The target is the polymerase beta nucleotidyltransferase domain-containing protein from the Parcubacteria group.

Target sequence: MKKLKFSAEERTKLKHLGVDAVILFGSRAIGMAREKSDFDIGILVRDPKIIFSPEKKSTLYDQLYDILSENIRQLVNIDIVFLQNVSAELQAHVMKHGKILYESDPNAFPNFKEQVMLQYADFAPLRTIFQSGTLSHIQ

Starting minibinder: SDEEVLEKILEYAIKAAKEGRLGIAQFAIYQFGSVLENVDVDYKKVIELTKELLEMLKKYAKDNDSEEAKDLVEVLEVFLEQMQ

Backbone model:
């Protein structure tokens, strides 16, 4: 599998956008990808206020999509998720199976991973609420 | 119902904050934000619970000189802007 790499210019852009880490997950991360498989990309941001504001999140998404599409240069879907703003189940999946493509600090992803995995185990009451509820919109 | 899920997440976050468990509170607050983005409900009680949690974390941040609690206060303020 060809590993996605960021140039020095791209890494500088990512840092200026407040990106702490870029994580590859999904079929490409586990070696099960086909030529037309999606690129599943997890983003860890320094300041979660940005991704909990819909307008700021949309702006950041578009900027990240531009960087990724210029790097990948393939006619495939690029799916970007913000790791602080997804379901606990998806967080745990990305922490378990994801591969680091970029981090601004070598501790950024490992620290977030530790927090997610510890809190996911303690979060059973809320997992029960999500499982018993009728929420069709949780990603 | 979506209202009940939002309320239960906040109640869990409030319990965690009362116990000084900021890691659990943060995790719950982030899950609340994810759900909030994807629903359209009557936010009246949710706003009240969010304000209660906000005041608890402001006090915790001040009493403990906690940057973690201060960051969560700022996130909750963003949520309140969306609901009001």
């Amino acid at each position: 599998m060809k590993k996605l790499k960021f140039s020095a210019e791209e890494r500088t852009k990512l840092k200026h956008l407040g990106v702490d880490a870029v994580i590859l997950f999904g079929s490409r991360a586990i070696g099960m990808a086909r030529e037309k498989s999606d690129f599943d990309i997890g983003i860890l941001v320094r300041d979660p206020k940005i991704i909990f504001s819909p307008e700021k999140k949309s702006t950041l998404y578009d900027q990240l999509y531009d960087i990724l599409s210029e790097n990948i240069r393939q006619l495939v879907n690029i799916d970007i998720v913000f790791l602080q703003n997804v379901s606990a189940e998806l967080q745990a999946h990305v922490m378990k199976h994801g591969k680091i493509l970029y981090e601004s600090d070598p501790n950024a992803f490992p620290n977030f991973k530790e927090q997610v995995m510890l809190q996911y185990a303690d979060f059973a009451p809320l997992r029960t609420i999500f499982q018993s509820g009728t929420l069709s919109h949780i990603q | 119902s979506d209202e009940e899920v939002l309320e239960k997440i906040l109640e869990y976050a409030i319990k965690a904050a009362k116990e000084g468990r900021l890691g659990i509170a943060q995790f719950a607050i982030y899950q609340f934000g994810s759900v909030l983005e994807n629903v359209d409900v009557d936010y009246k009680k949710v706003i009240e619970l969010t304000k209660e949690l906000l005041e608890m974390l402001k006090k915790y941040a001040k009493d403990n000189d906690s940057e973690e609690a201060k960051d969560l206060v700022e996130v909750l303020e963003v949520f309140l802007e969306q609901m009001q």

Nothing here was measured in a lab: the structures and outcomes alike are computed predictions.

## Candidate 1: positions 2, 12 and 75

In the binder's first helix, Asp2 grazes target Thr134, Leu135 and His137, while Tyr12 lies against target Phe123, Pro125 and Leu126. Val75, in its fourth helix, meets target Phe52. Does Asp2Glu/Tyr12Met/Val75Asn make the binder less sticky?

Yes, far less sticky in the prediction, with no reliable placement on the target. Losing a ring and putting a polar amide beside Phe52 could both hurt. The starting design remains the parent sequence, the best so far.

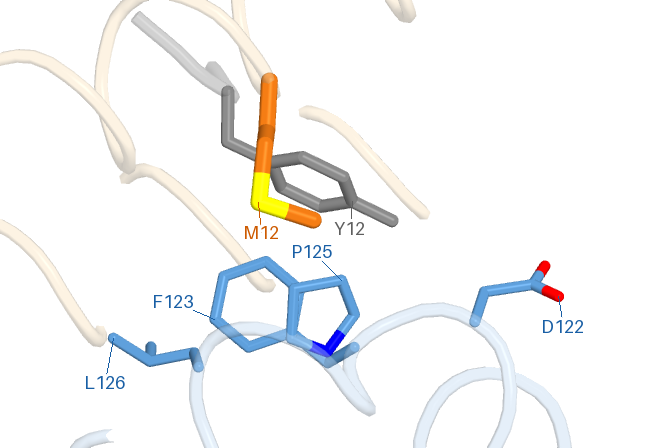
Tyr12Met beside target Phe123, Pro125 and Leu126, with the old side chain gray, the new one orange and target residues blue. These views use one predicted model apiece and draw its polar contacts as dashes; a bond that most other predictions lack is treated as absent in the text.

## Candidate 2: positions 35 and 75

Binder Val35, in the second helix, rests on target Leu135 and Ile138, and Val75 on target Phe52. Does Val35Ile/Val75Ala improve complementarity?

No, predicted binding worsens sharply, and no trustworthy complex emerges. Both positions stay hydrophobic, so size may matter: isoleucine could crowd its site, or alanine could fall short of Phe52.

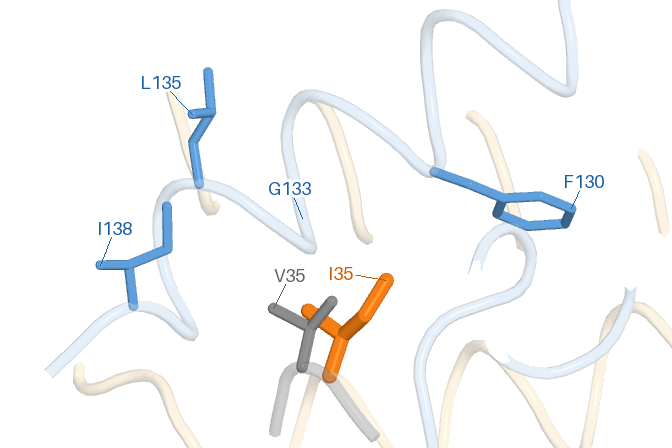
Val35Ile near target Phe130, Leu135 and Ile138.

## Candidate 3: positions 8, 31 and 75

Binder Lys8, in the first helix, leans on target Ile129, and Val75 on Phe52. From the second helix, Gln31 hydrogen-bonds to the target backbone at Val86 and Ala88 and touches Phe130. Would Lys8Thr/Gln31Asn/Val75Thr lose grip?

Yes, its predicted grip loosens greatly, leaving its position uncertain. Asparagine may be too short for those backbone bonds, though either threonine could also cost hydrophobic contact.

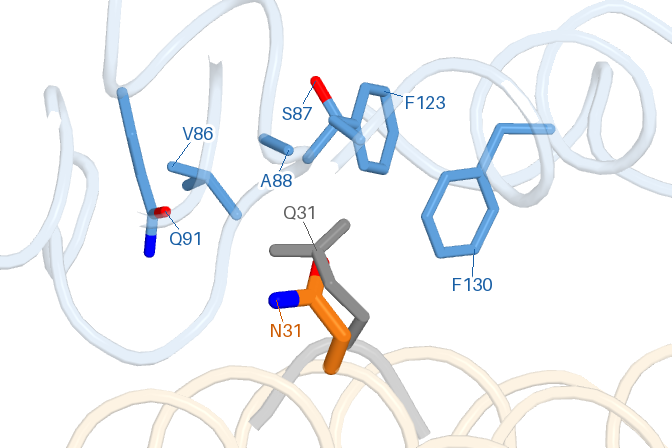
Gln31Asn near target Val86, Ala88 and Phe130.

## Candidate 4: positions 31, 37 and 78

Along from the binder's backbone-bonding Gln31, Glu37 forms a salt bridge with target Lys57 and a hydrogen bond with Asn85. Val78, in the fourth helix, touches target Lys49, Phe52 and Ser53. Does Gln31Arg/Glu37Met/Val78Met strengthen, weaken or preserve binding?

It weakens binding, by this estimate. Arg31 bonds to the target backbone at Val86 and Ile138 but lets go of Ala88. Met37 trades its polar partners for Phe52, and Met78 loses Ser53. The new contacts probably fail to repay the lost polar pairings.

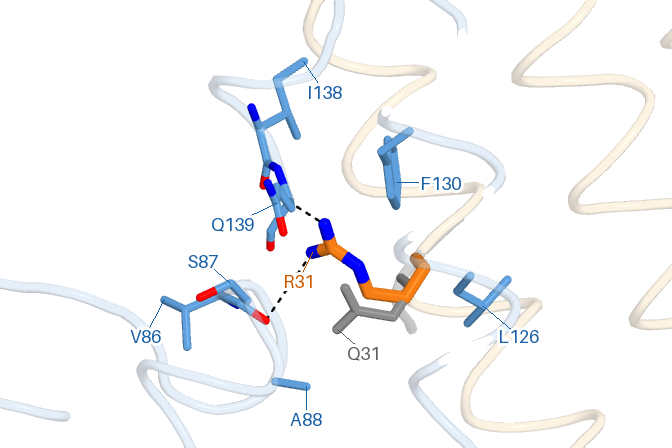
Gln31Arg near target Val86, Ala88, Phe130 and Ile138.

## Candidate 5: positions 74 and 79

In the binder's fourth helix, Glu74 makes a salt bridge with target Lys49, and Phe79 sits against target Phe52. Is Glu74Ile/Phe79Met less sticky?

Yes, it is predicted to be less sticky, and its placement is unreliable. Isoleucine cannot pair with lysine's charge, a plausible cost, though the methionine may contribute.

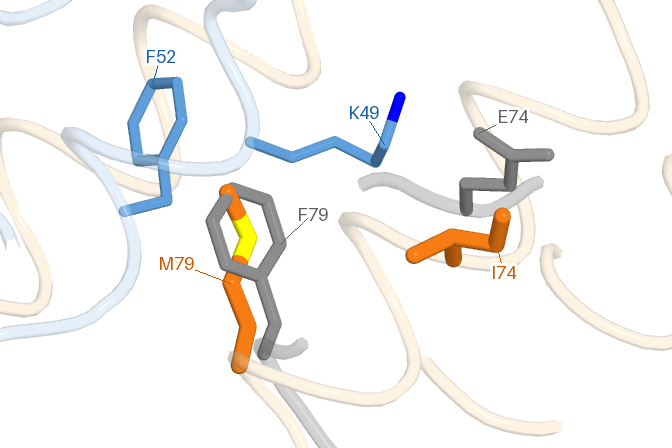
Glu74Ile and Phe79Met beside target Lys49 and Phe52.

## Candidate 6: positions 30 and 82

Binder Tyr30, in the second helix, spans target Pro48, Phe52 and Gln84. Gln82, in the fourth, hydrogen-bonds to the backbone of that same Phe52. Does Tyr30Ile/Gln82Met improve the fit?

No, computed binding is much worse, with no dependable arrangement of the two proteins. Isoleucine lacks the ring's broad face and methionine cannot replace the amide's bond, so either could be responsible.

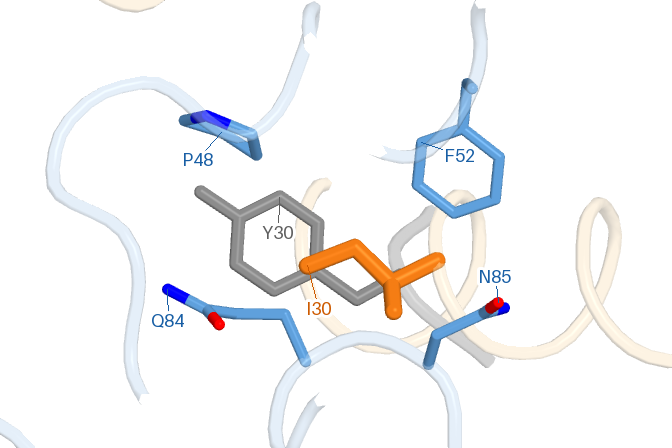
Tyr30Ile near target Pro48, Phe52 and Gln84.

## Candidate 7: positions 5, 12 and 31

Binder Val5, in the first helix, nestles against target Ile129, Phe130 and Leu135. Tyr12 covers target Phe123, Pro125 and Leu126, and Gln31 bonds to the target backbone. Would Val5Ile/Tyr12Phe/Gln31Met loosen the grip?

Yes, the expected grip is far looser, and the binder finds no convincing position. The first two changes are conservative, which casts suspicion on the loss of Gln31's hydrogen bonds without proving it.

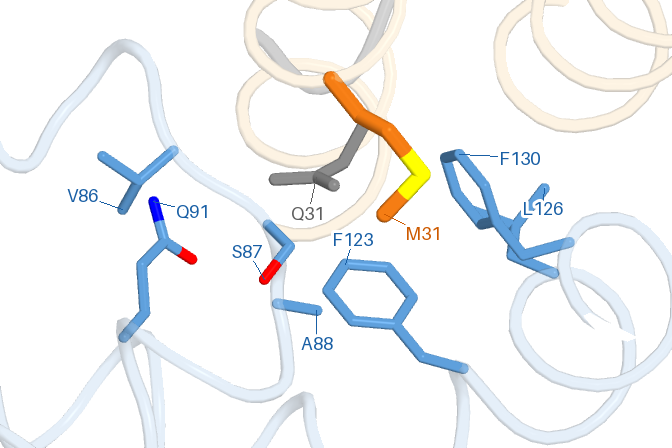
Gln31Met near target Val86, Ala88 and Phe130.

## Candidate 8: positions 78 and 79

Binder Val78 touches target Lys49, Phe52 and Ser53, while its neighbor Phe79 meets only Phe52. What does Val78Ile/Phe79Leu do to binding?

It roughly preserves it, by this estimate. Ile78 keeps only Lys49, Leu79 still reaches Phe52, and binder Asn38 picks up target Ile138. Position 79 apparently can do without a ring. With no clear gain, the parent sequence stays.

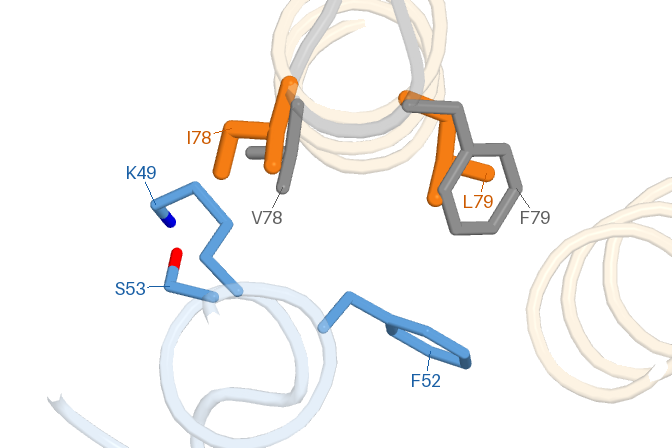
Val78Ile and Phe79Leu beside target Lys49, Phe52 and Ser53.

## Candidate 9: positions 5, 12 and 75

Binder Val5 contacts target Ile129, Phe130 and Leu135; Tyr12 contacts Phe123, Pro125 and Leu126; and Val75 contacts Phe52. Does Val5Ala/Tyr12Trp/Val75Ile make the binder less sticky?

No, it is predicted to be stickier. Ala5 retains only Leu135, Trp12 lies across target Asp122, Phe123 and Leu126, and Ile75 extends to Pro48 and Lys49 as well as Phe52. The larger side chains may cover these hydrophobic surfaces better, though no change is tested alone. All three enter the parent sequence.

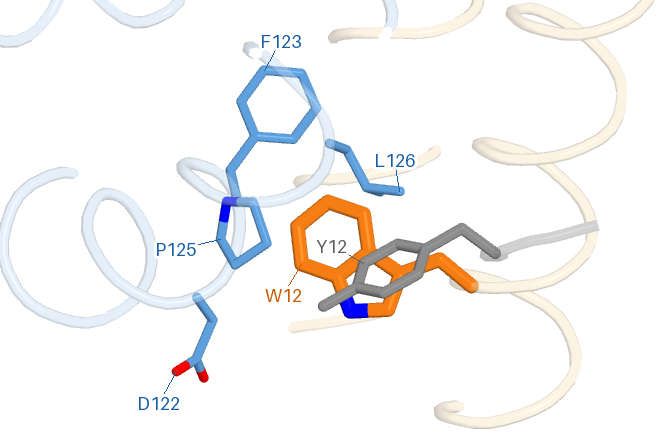
Tyr12Trp against target Asp122, Phe123 and Leu126.

## Candidate 10: positions 23 and 27

In the binder's second helix, Gly23 only brushes target Gln115 and Gln119, while Phe27 presses against Ala88, Gln119 and Phe123. Does Gly23Leu/Phe27His improve complementarity?

No, modelled binding worsens. Leu23's backbone bonds to Gln119, but His27 loses Ala88, and binder Ala5 and Val35 both slip off target Leu135. A smaller, more polar ring may suit this partly hydrophobic site poorly.

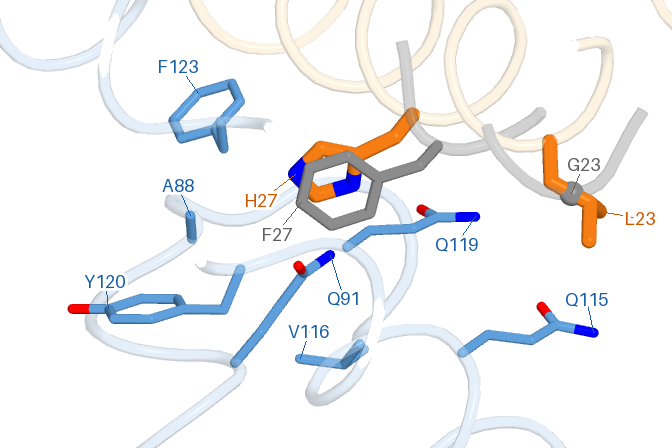
Phe27His and Gly23Leu near target Ala88, Gln115, Gln119 and Phe123.

## Candidate 11: positions 30, 35 and 79

In the current parent sequence, Tyr30 touches target Pro48, Phe52, Gln84 and Phe112. Val35 meets target Phe130 and Leu135, and Phe79 meets Phe52. Would Tyr30Leu/Val35Ile/Phe79Trp lose grip?

Yes, the predicted grip is far weaker, with no credible docking. Removing the ring at 30 and enlarging 35 each echo an earlier setback, and tryptophan may crowd position 79. The causes cannot be separated.

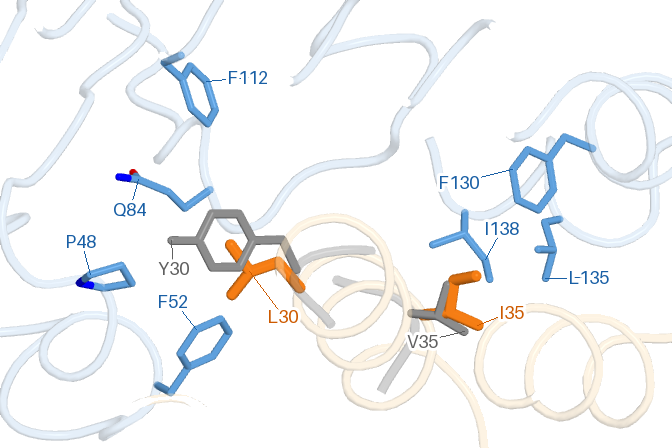
Tyr30Leu and Val35Ile with target Pro48, Phe52, Phe130 and Leu135.

## Candidate 12: positions 34 and 78

Binder Ser34, in the second helix, hardly reaches target Phe52, Asn85, Val86 and Ser87. Val78 now rests on target Ser53. Does Ser34Tyr/Val78Ile strengthen, weaken or preserve binding?

It strengthens binding, by this estimate. Tyr34 settles against target Asn85, Val86, Ser87 and Ile138, Ile78 switches to Lys49, and binder Asp2 gains a hydrogen bond to target His137. The ring plausibly fills space that serine left between two target loops, although its effect is not isolated. Both changes join the parent sequence.

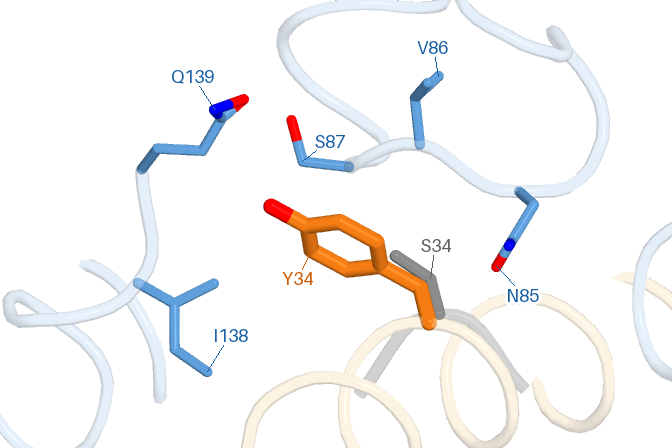
Ser34Tyr against target Asn85, Val86, Ser87 and Ile138.

## Candidate 13: positions 23, 30 and 79

Binder Gly23 skims target Gln119, Tyr30 lies on target Pro48, Phe52 and Gln84, and Phe79 adjoins Phe52. Is Gly23Arg/Tyr30Trp/Phe79Leu less sticky?

No, the prediction makes it stickier. Trp30 keeps tyrosine's partners and adds target Phe112, Leu79 holds Phe52, and Arg23 makes only glancing contact. A broad ring at 30 would explain both this gain and the setbacks with isoleucine and leucine, but the credit is shared. This becomes the parent sequence.

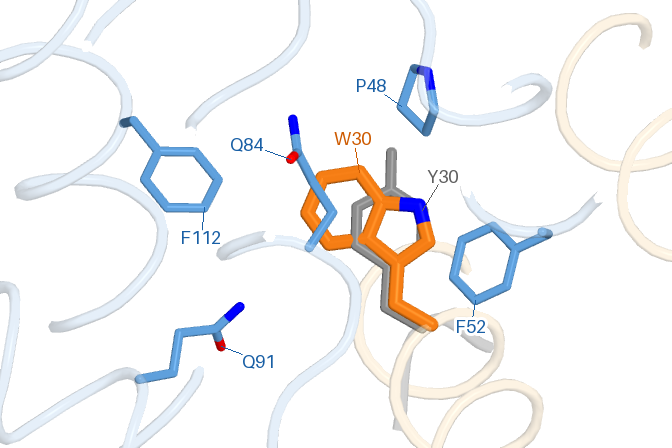
Tyr30Trp among target Pro48, Phe52, Gln84 and Phe112.

## Candidate 14: positions 31 and 74

Binder Gln31 still bonds to the target backbone at Val86 and Ala88, and Glu74 pairs with target Lys49. Does Gln31Asn/Glu74Gln improve the fit?

No, predicted binding worsens. Asn31 touches target Phe123 and Phe130 but makes neither backbone bond, and Gln74 offers Lys49 a hydrogen bond in place of the salt bridge. Even these close substitutes seem to lack the necessary reach or charge.

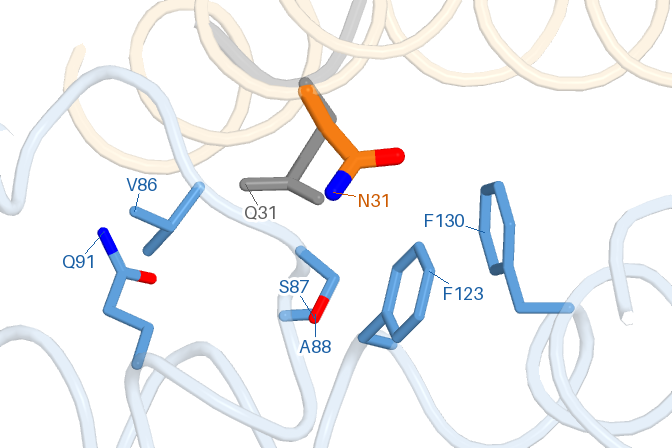
Gln31Asn near target Val86, Ala88, Phe123 and Phe130.

## Candidate 15: positions 9, 26 and 35

Binder Ile9, in the first helix, rests on target Phe130. In the second, Gln26 grazes target Gln115, and Val35 meets Phe130 and Leu135. Would Ile9Val/Gln26Val/Val35Ala lose grip?

Yes, its computed grip loosens. The changed residues keep their partners, so their contacts do not explain the drop. Elsewhere, binder Ala5 loses target Leu135, Trp30 loses Pro48, and Asp2 moves from His137 to Thr134, perhaps because smaller side chains let the binder shift.

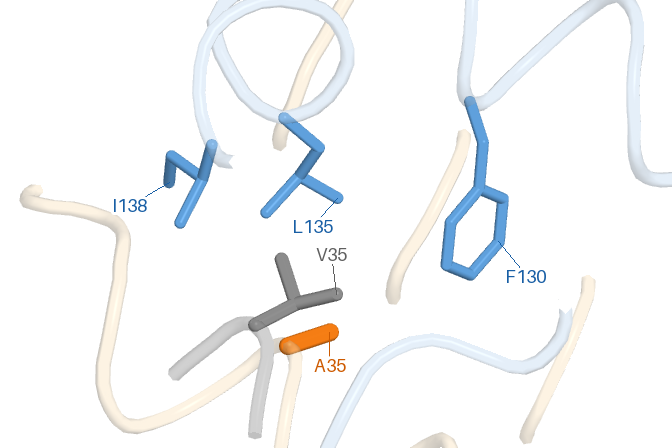
Val35Ala near target Phe130, Leu135 and Ile138.

## Candidate 16: positions 21, 23 and 75

Binder Arg21, in a loop, has no lasting target contact, and Arg23 just brushes target Gln115 and Gln119. Ile75 sits against target Lys49 and Phe52. What is the estimate for Arg21Lys/Arg23Gln/Ile75Tyr?

Predicted binding weakens greatly. Lys21 and Gln23 remain peripheral, while Tyr75 touches only Phe52. Binder Glu74 loses its salt bridge, Leu79 its contact with Phe52, and Gln82 its backbone bond. Tyrosine's bulk may be prying the fourth helix away.

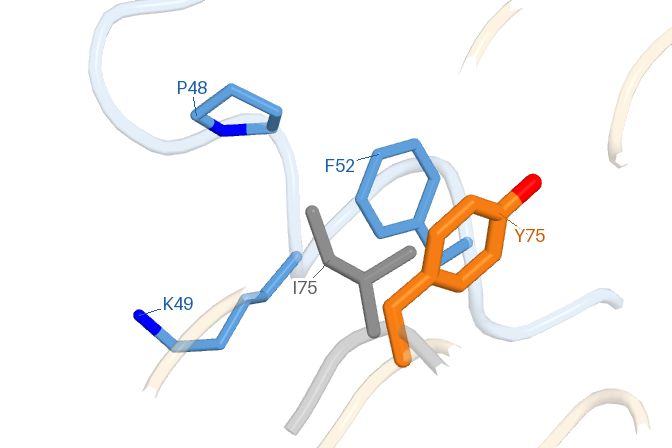
Ile75Tyr beside target Pro48, Lys49 and Phe52.

## What this target wants

The best design is candidate 13, with a confidently modelled interface and far better predicted binding than the start. It carries Val5Ala/Tyr12Trp/Gly23Arg/Tyr30Trp/Ser34Tyr/Val75Ile/Val78Ile/Phe79Leu.

Final sequence: SDEEALEKILEWAIKAAKEGRLRIAQFAIWQFGYVLENVDVDYKKVIELTKELLEMLKKYAKDNDSEEAKDLVEILEILLEQMQ

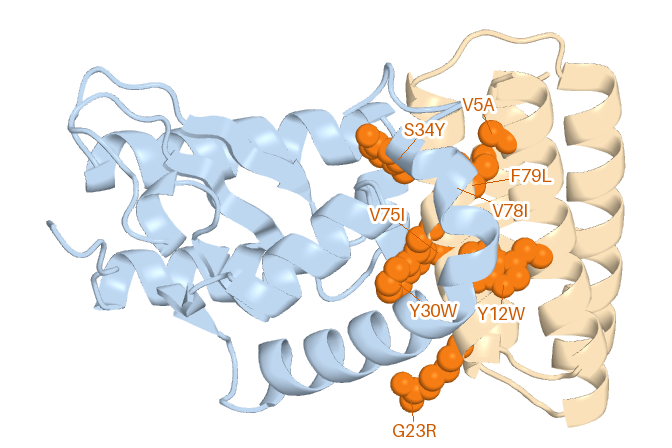
The final complex, with the target pale blue, the binder pale orange and side chains that differ from the start as orange spheres.

Changes always came in groups, so preferences at single positions are inferences. The predictions favor large aromatics on the binder's first two helices: Trp12 and Phe27 around target Phe123, Trp30 against Phe52 and Phe112, and Tyr34 between the loops bearing Val86 and Ile138. They favor medium aliphatic side chains elsewhere, with Ile75, Ile78 and Leu79 around target Lys49 and Phe52, and Ile9 and Val35 against Phe130.

They also favor keeping the binder's polar anchors: Gln31 and Gln82 for the target backbone, and Glu37 and Glu74 for target Lys57 and Lys49. They disfavor replacing those anchors, removing the ring at 30, resizing Val35, or giving position 75 a tiny, polar or bulky aromatic side chain.